Fitting a nanobody to an ADF-H domain

How can one binding surface meet greasy, polar and charged groups that lie side by side? The site on this ADF-H domain-containing protein combines a helix bearing both hydrophobic and basic residues, a neighboring stretch of strand, and several acidic side chains. A binder has to cover the hydrocarbon while offering partners to the polar groups it takes away from water.

The target sequence is: MASGVAVDDVCGKEFTVLVRSTPRKYRAIIFKLSDDLSSVCVEKTLPSSNITKCTAQEDWKKFVSELPQNDCRFAVYDFEYQTSEGVSKNRIIFVLWSPESAKIKSKMLYSSSREALVQKLNGVQKEIQATDQDEIEFHNVYQQVVASATHK

The starting nanobody, which is the current lead at the outset, is: QVQLQESGGGLVQAGESLRLSCAASGGASSIYTSGWFRQAPGKEREFVASIRWKKGIQYAMDFVKGRFTISRDNSKNTLYLQMNSLKPEDTAVYYCAATTSSHLAFTPEQYDYWGQGTQVTVSS

Here is the predicted structure of the unmutated complex.
């Protein structure tokens, strides 16, 4: 059953900024459910590495540090990886952060609202789910992104 | 294809316990999440509890927390629901469900495979 949670128009607008900015303006957008649980809205944006001067792994750690330990979030992230030939590429990933310590109602609402949000985010290339620090760890996510790209 | 078979339902008095079992076959090693739903007469099928098959992470609704315990035995490909301190409002058909998709699942539409259900009736 769909959750009935609406997607705030700002979510798609900020996603378009992420996808189309040259050079990249955002590394990530973090979304949350509104306090009354009626809509998905933008919580914050994180700047790209050409602004932060951080490595891909350092930027990922900064992103993870913005995720609450006891509540869920959605995010999109401009994930950098290298092909087997050593070519640097980016893949826009969608992240559902659903930690074990979050309340069950939050886990259920985020899970059921995922599809509606993704449908508003034209250009998501890979969907990632993480429930603990191991699953959100840089190398684990890197492997999933690379695996999704290797047959091209 | 995963096939699920529930057992252990029946008629009990309020305050008593039951243990439900769900045997999985036909590709059970590919299960990502398995769990229990229930459907009382005239109501929609509702989520009760689930478990991540490999990691053992459990999810349970607040209304059963402390009374129901979900568990699994991977060597027997069997999911269990231990139901203690049963109340008349727990009366329902209980369904075992599983998905091989790697997404967290809490709604009936998110589960791919279903058992036929087992009736639990709790008299006052």

The structures here are models, so every effect on binding is a prediction, not a measurement. Residues are numbered sequentially along each chain, with no antibody numbering scheme.

What happens when the binder's Phe106, in CDR3, is changed to Ile? The swap is predicted to destabilize the complex severely. Phe106 lies against the target helix, touching Ile104, Lys107, Met108 and Ser111, whereas the mutant cannot be placed reliably. Ile is also hydrophobic, but its smaller, branched shape probably cannot cover the same surface as a flat ring.

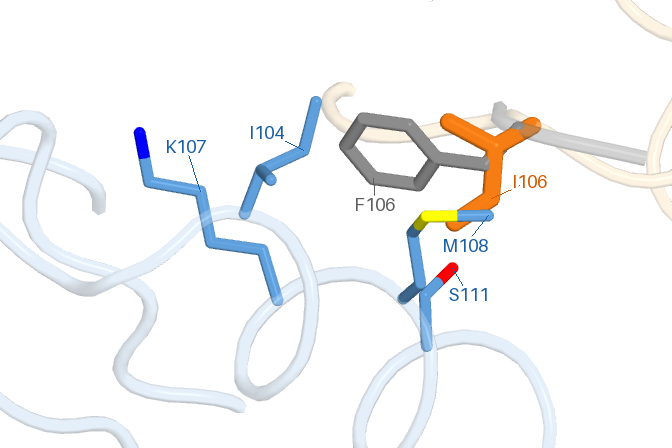
Phe106 to Ile beside target Ile104, Lys107, Met108 and Ser111, with the old side chain gray, the new one orange and the target blue. Throughout, dashed lines are the polar contacts of just the one model drawn; the text counts only contacts that most of the models share.

How does Arg52 to Thr in CDR2 fare? Predicted binding is greatly reduced. The arginine hydrogen-bonds to the target's Thr131 and forms a salt bridge with Glu135. With Thr the binding arrangement becomes uncertain, plausibly because a short, neutral side chain has neither the reach nor the charge for that job.

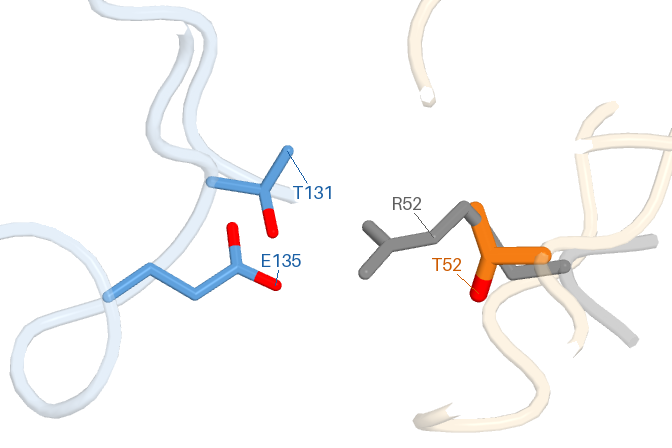
Arg52 to Thr, with target Thr131 and Glu135.

What is the effect of His103 to Ser in CDR3? This mutant is predicted to bind far worse. The histidine rests against the target's Arg114, while serine only grazes Gln129. Losing the ring seems to leave this patch of target uncovered.

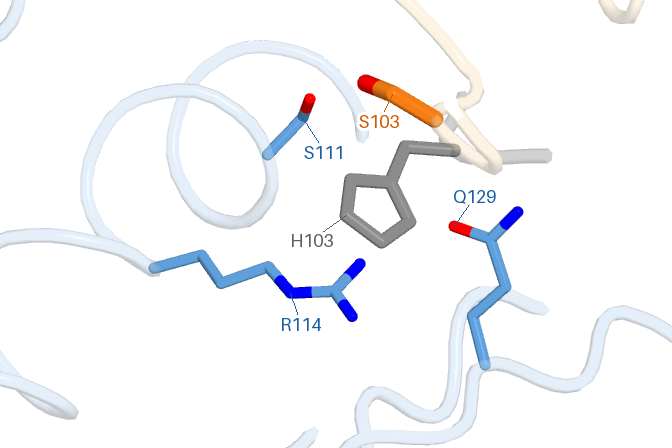
His103 to Ser, with target Ser111, Arg114 and Gln129.

Does Glu109 to Leu, also in CDR3, alter the picture? Predicted binding is essentially unchanged. Neither side chain makes a lasting contact with the target, which may explain why trading charge for hydrocarbon matters so little. Glu109 stays.

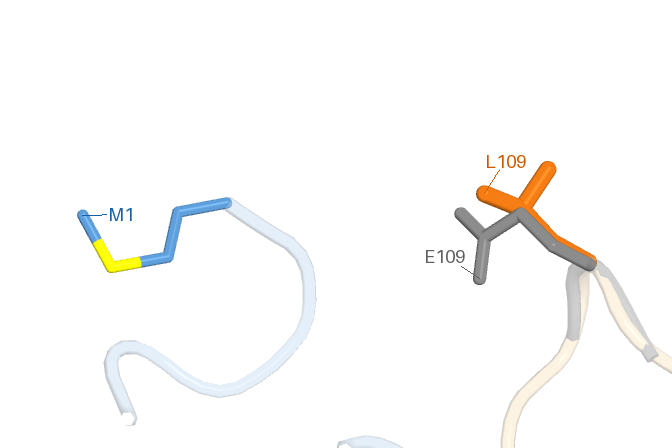
Glu109 to Leu, with target Met1.

What follows from Ile57 to Leu in CDR2? The mutant is predicted to bind about as well as the current lead. Ile touches the target's Glu100, and Leu touches Thr131 as well, but neither can hydrogen-bond through its side chain. Elsewhere, the binder's Tyr32 loses its hydrogen bond to target Gln129 and the CDR3 contacts rearrange, with no clear net effect. Ile57 is kept.

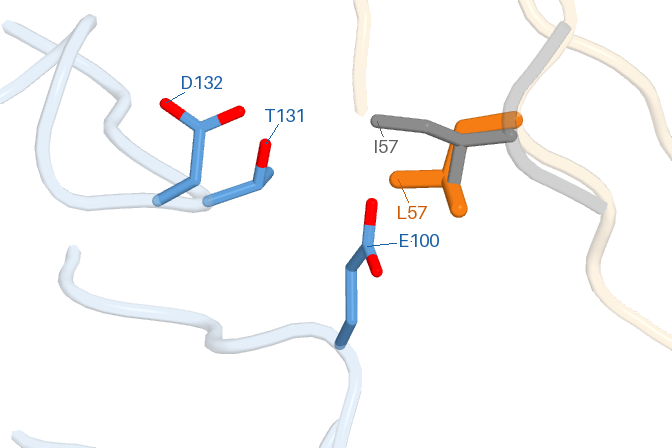
Ile57 to Leu, with target Glu100, Thr131 and Asp132.

How does the complex respond to Ser102 to Leu in CDR3? Predicted binding falls sharply. Ser102 hydrogen-bonds through its backbone to the target's Gln129, and the mutant has no dependable docked position. Leucine has the same backbone atoms, so the contact alone does not explain the loss. The larger side chain may disturb the loop's shape.

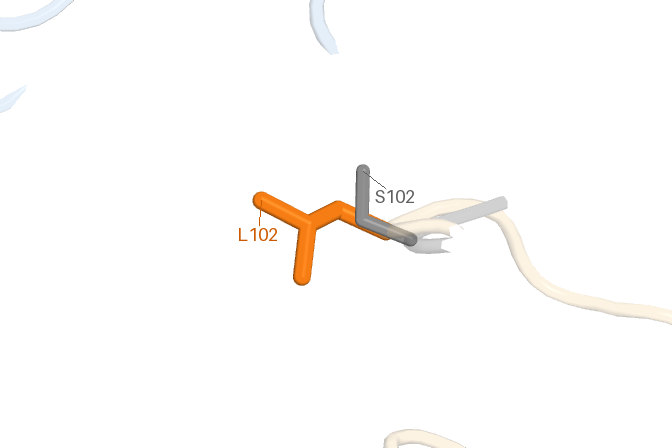
Ser102 to Leu, with no target residue near enough to be drawn.

What about Arg52 to Lys in CDR2? It is predicted to destabilize the complex greatly. The positive charge survives, yet the well-defined complex in which arginine engages target Thr131 and Glu135 does not. Since Thr and Lys both fail, the position probably depends on arginine's length and its flat guanidinium group, which donates hydrogen bonds in several directions.

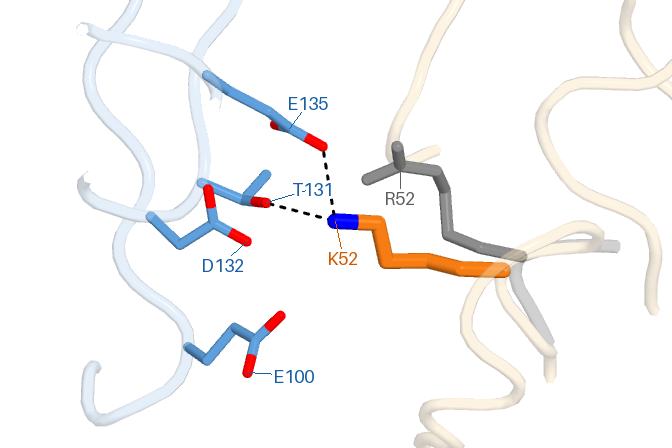
Arg52 to Lys, with target Glu100, Thr131, Asp132 and Glu135.

What does Tyr59 to Glu in CDR2 do? Predicted binding stays about level. Glu keeps the tyrosine's contacts with target Ile104 and Lys107 and adds a salt bridge to Lys107, while the bonds around Gln129 shift as they do with Leu57. An ion pair must repay the cost of stripping water from its charges, and this one may only break even. Tyr59 remains.

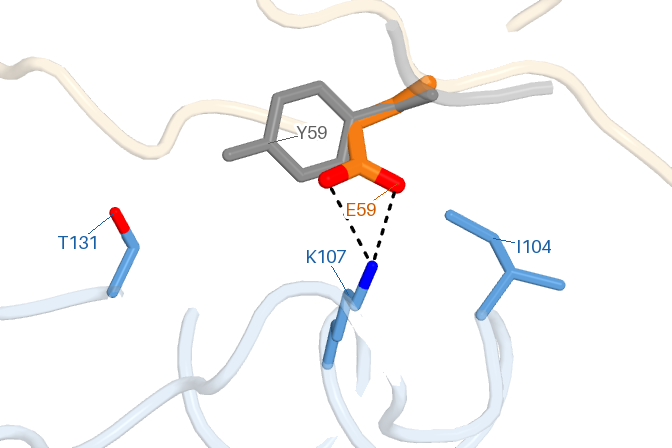
Tyr59 to Glu, with target Ile104, Lys107 and Thr131.

Where does Ile57 to Ser in CDR2 lead? This mutant is predicted to bind better, and it becomes the current lead. Where Ile merely touches the target's Glu100, Ser hydrogen-bonds to it, and the binder's Tyr59 now does too, giving up its contact with target Ile104. Hydroxyl groups likely suit the carboxylate better than hydrocarbon does. The bonds to Gln129 also shift, but similar shifts bring no predicted gain with Leu57 or Glu59.

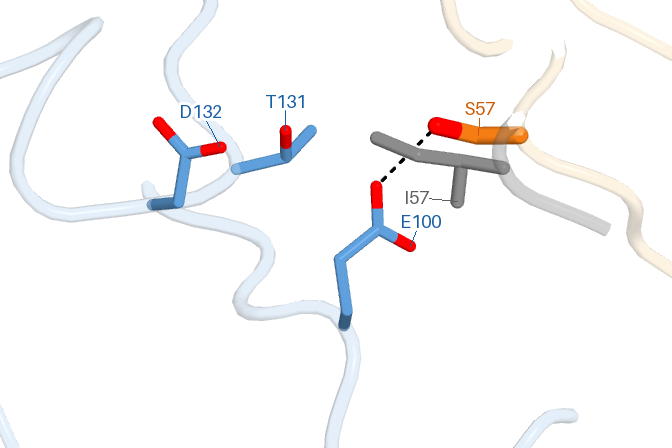
Ile57 to Ser, with target Glu100, Thr131 and Asp132.

With Ser57 in place, what comes of Lys55 to Glu in CDR2? Predicted binding is drastically reduced. The lysine forms salt bridges with the target's Asp132 and Glu135, and the mutant finds no convincing fit. Reversing the charge presumably turns attraction to this acidic patch into repulsion.

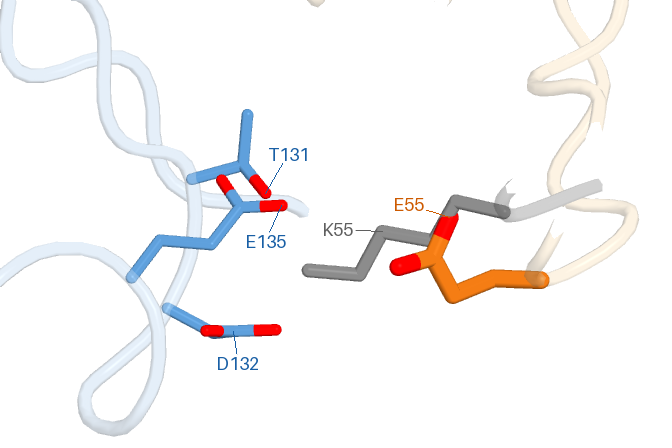
Lys55 to Glu, with target Thr131, Asp132 and Glu135.

How does Glu109 to Asp in CDR3 compare? Predicted binding is much the same. Unlike Glu, Asp touches the target's Met1 and hydrogen-bonds to its backbone. Chain ends are often mobile, so such a contact may be worth little. The swap is not carried forward.

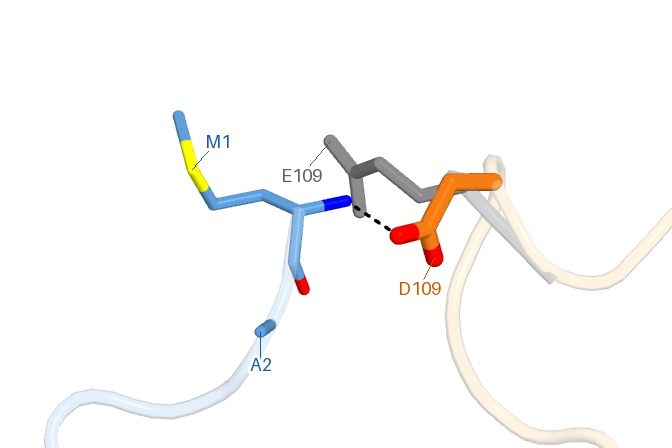
Glu109 to Asp, with target Met1 and Ala2.

What is the result of Ser57 to Thr in CDR2? The mutant is predicted to bind much as the current lead does. Thr keeps the hydrogen bond to target Glu100 and adds some packing against it, while the binder's Tyr59 trades its own bond to Glu100 for contact with target Ile104. Across Ile, Leu, Ser and Thr, the hydroxyl at 57 looks like the useful feature. Ser57 is retained.

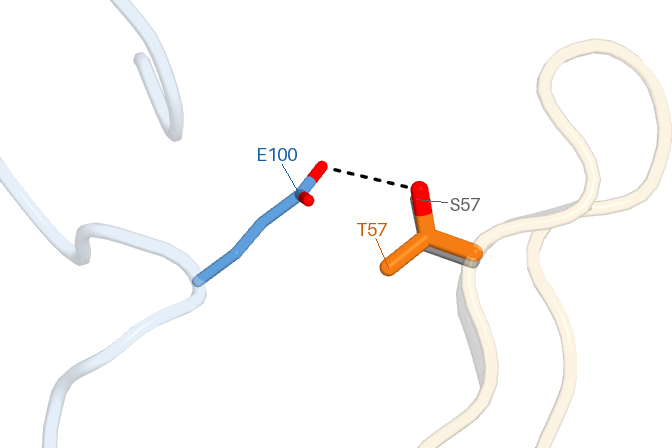
Ser57 to Thr, with target Glu100.

What happens with Leu104 to Tyr in the binder's CDR3? The swap is predicted to destabilize the complex heavily. The leucine nestles among target Leu96, Gln129 and Thr131, with its backbone hydrogen-bonded to Ser111. No trustworthy arrangement emerges for Tyr, whose longer, rigid side chain is probably too large for the recess.

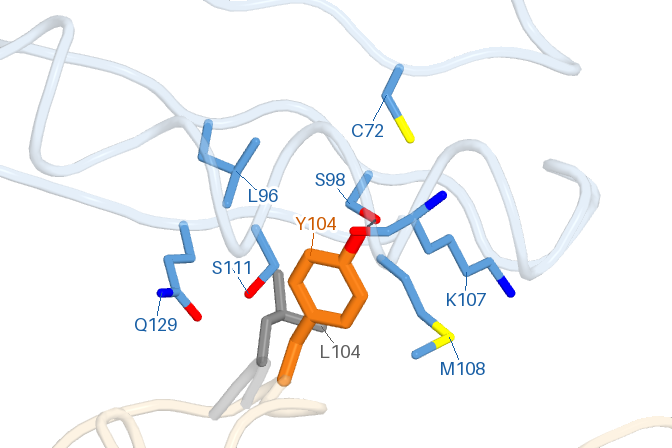
Binder Leu104 to Tyr, with target Cys72, Leu96, Ser98, Lys107, Met108, Ser111 and Gln129.

And His103 to Phe in CDR3? Predicted binding is improved, making this mutant the current lead. In the Ser57 design, His103 contributes a backbone hydrogen bond to target Gln129, whereas Phe spreads across Arg114, Glu127, Ile128 and Gln129. The binder's Tyr32 and the backbone of its Leu104 regain bonds to Gln129, although Ser102 loses its bond and Lys55 and Leu104 shed some packing. Taken with the Ser result, this suggests that the patch favors a ring, especially a nonpolar one that can lie on the hydrocarbon parts of these side chains.

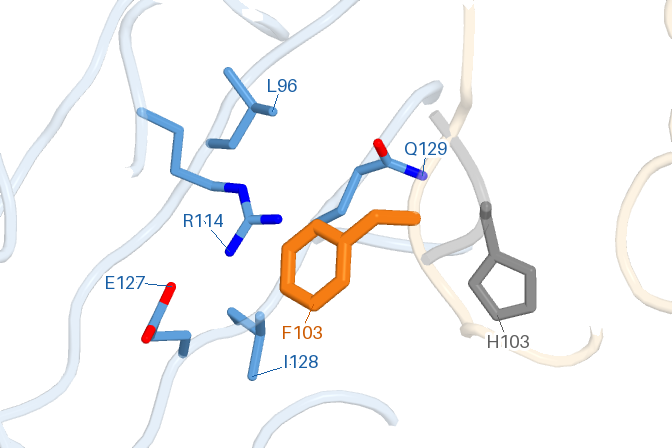
His103 to Phe, with target Leu96, Arg114, Glu127, Ile128 and Gln129.

With Ser57 and Phe103 both present, what does Ala28 to Thr in CDR1 change? Predicted binding hardly moves. Neither residue engages the target consistently, so the added hydroxyl probably just faces water. Ala28 stays.

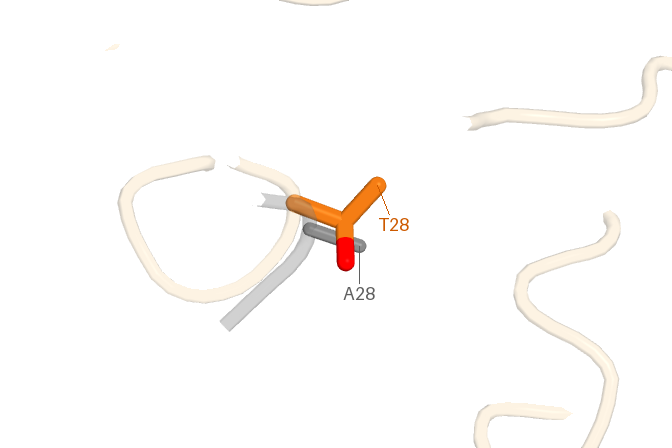
Ala28 to Thr, with no target residue in drawing range.

How does Trp53 to Lys in CDR2 turn out? The mutant is predicted to bind worse and is set aside. Neither Trp nor Lys holds a contact with the target, so direct interactions do not account for this. The binder's Lys54 takes over the salt bridge to target Glu135, Lys55 picks up Asp134, and Tyr32 loses its bond to Gln129. Trp53 may help hold the surrounding loops in position.

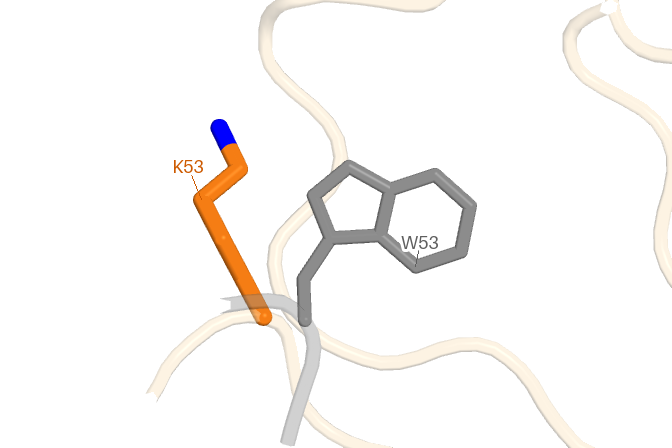
Trp53 to Lys, with no target residue close enough to show.

The best design overall carries Ile57 to Ser and His103 to Phe. It is predicted to bind far better than the starting nanobody, and its interface is modeled with confidence.

Its sequence is: QVQLQESGGGLVQAGESLRLSCAASGGASSIYTSGWFRQAPGKEREFVASIRWKKGSQYAMDFVKGRFTISRDNSKNTLYLQMNSLKPEDTAVYYCAATTSSFLAFTPEQYDYWGQGTQVTVSS

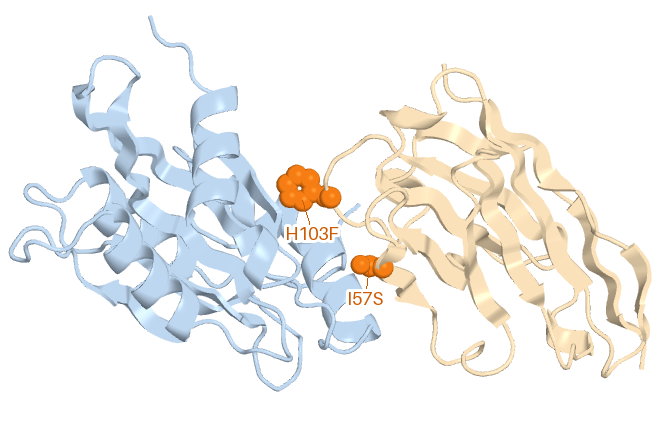
The whole final complex, with the target pale blue, the binder pale orange and the changed side chains, Ser57 and Phe103, as orange spheres.

What, then, does this target want from a binder? In CDR3, the predictions favor Phe106 against the helix bearing Ile104 and Met108, Phe103 across Arg114 and the strand from Glu127 to Gln129, and leucine at binder position 104 between them, with the small Ser102 alongside. In CDR2, they favor Arg52 and Lys55 facing the acidic patch of Asp132 and Glu135, a small hydroxyl side chain at 57 for Glu100, and an intact Trp53. The binder's Tyr32, Met61 and Gln110 meet target Gln129, Met108 and Ser111 respectively, but their importance is untested. Positions 28, 59 and 109 tolerate the swaps tried without predicted gain.

The predictions argue against removing the rings at 53, 103 or 106, adding bulk at 102 or 104, placing an acid at 55, or replacing Arg52, even with another positive residue.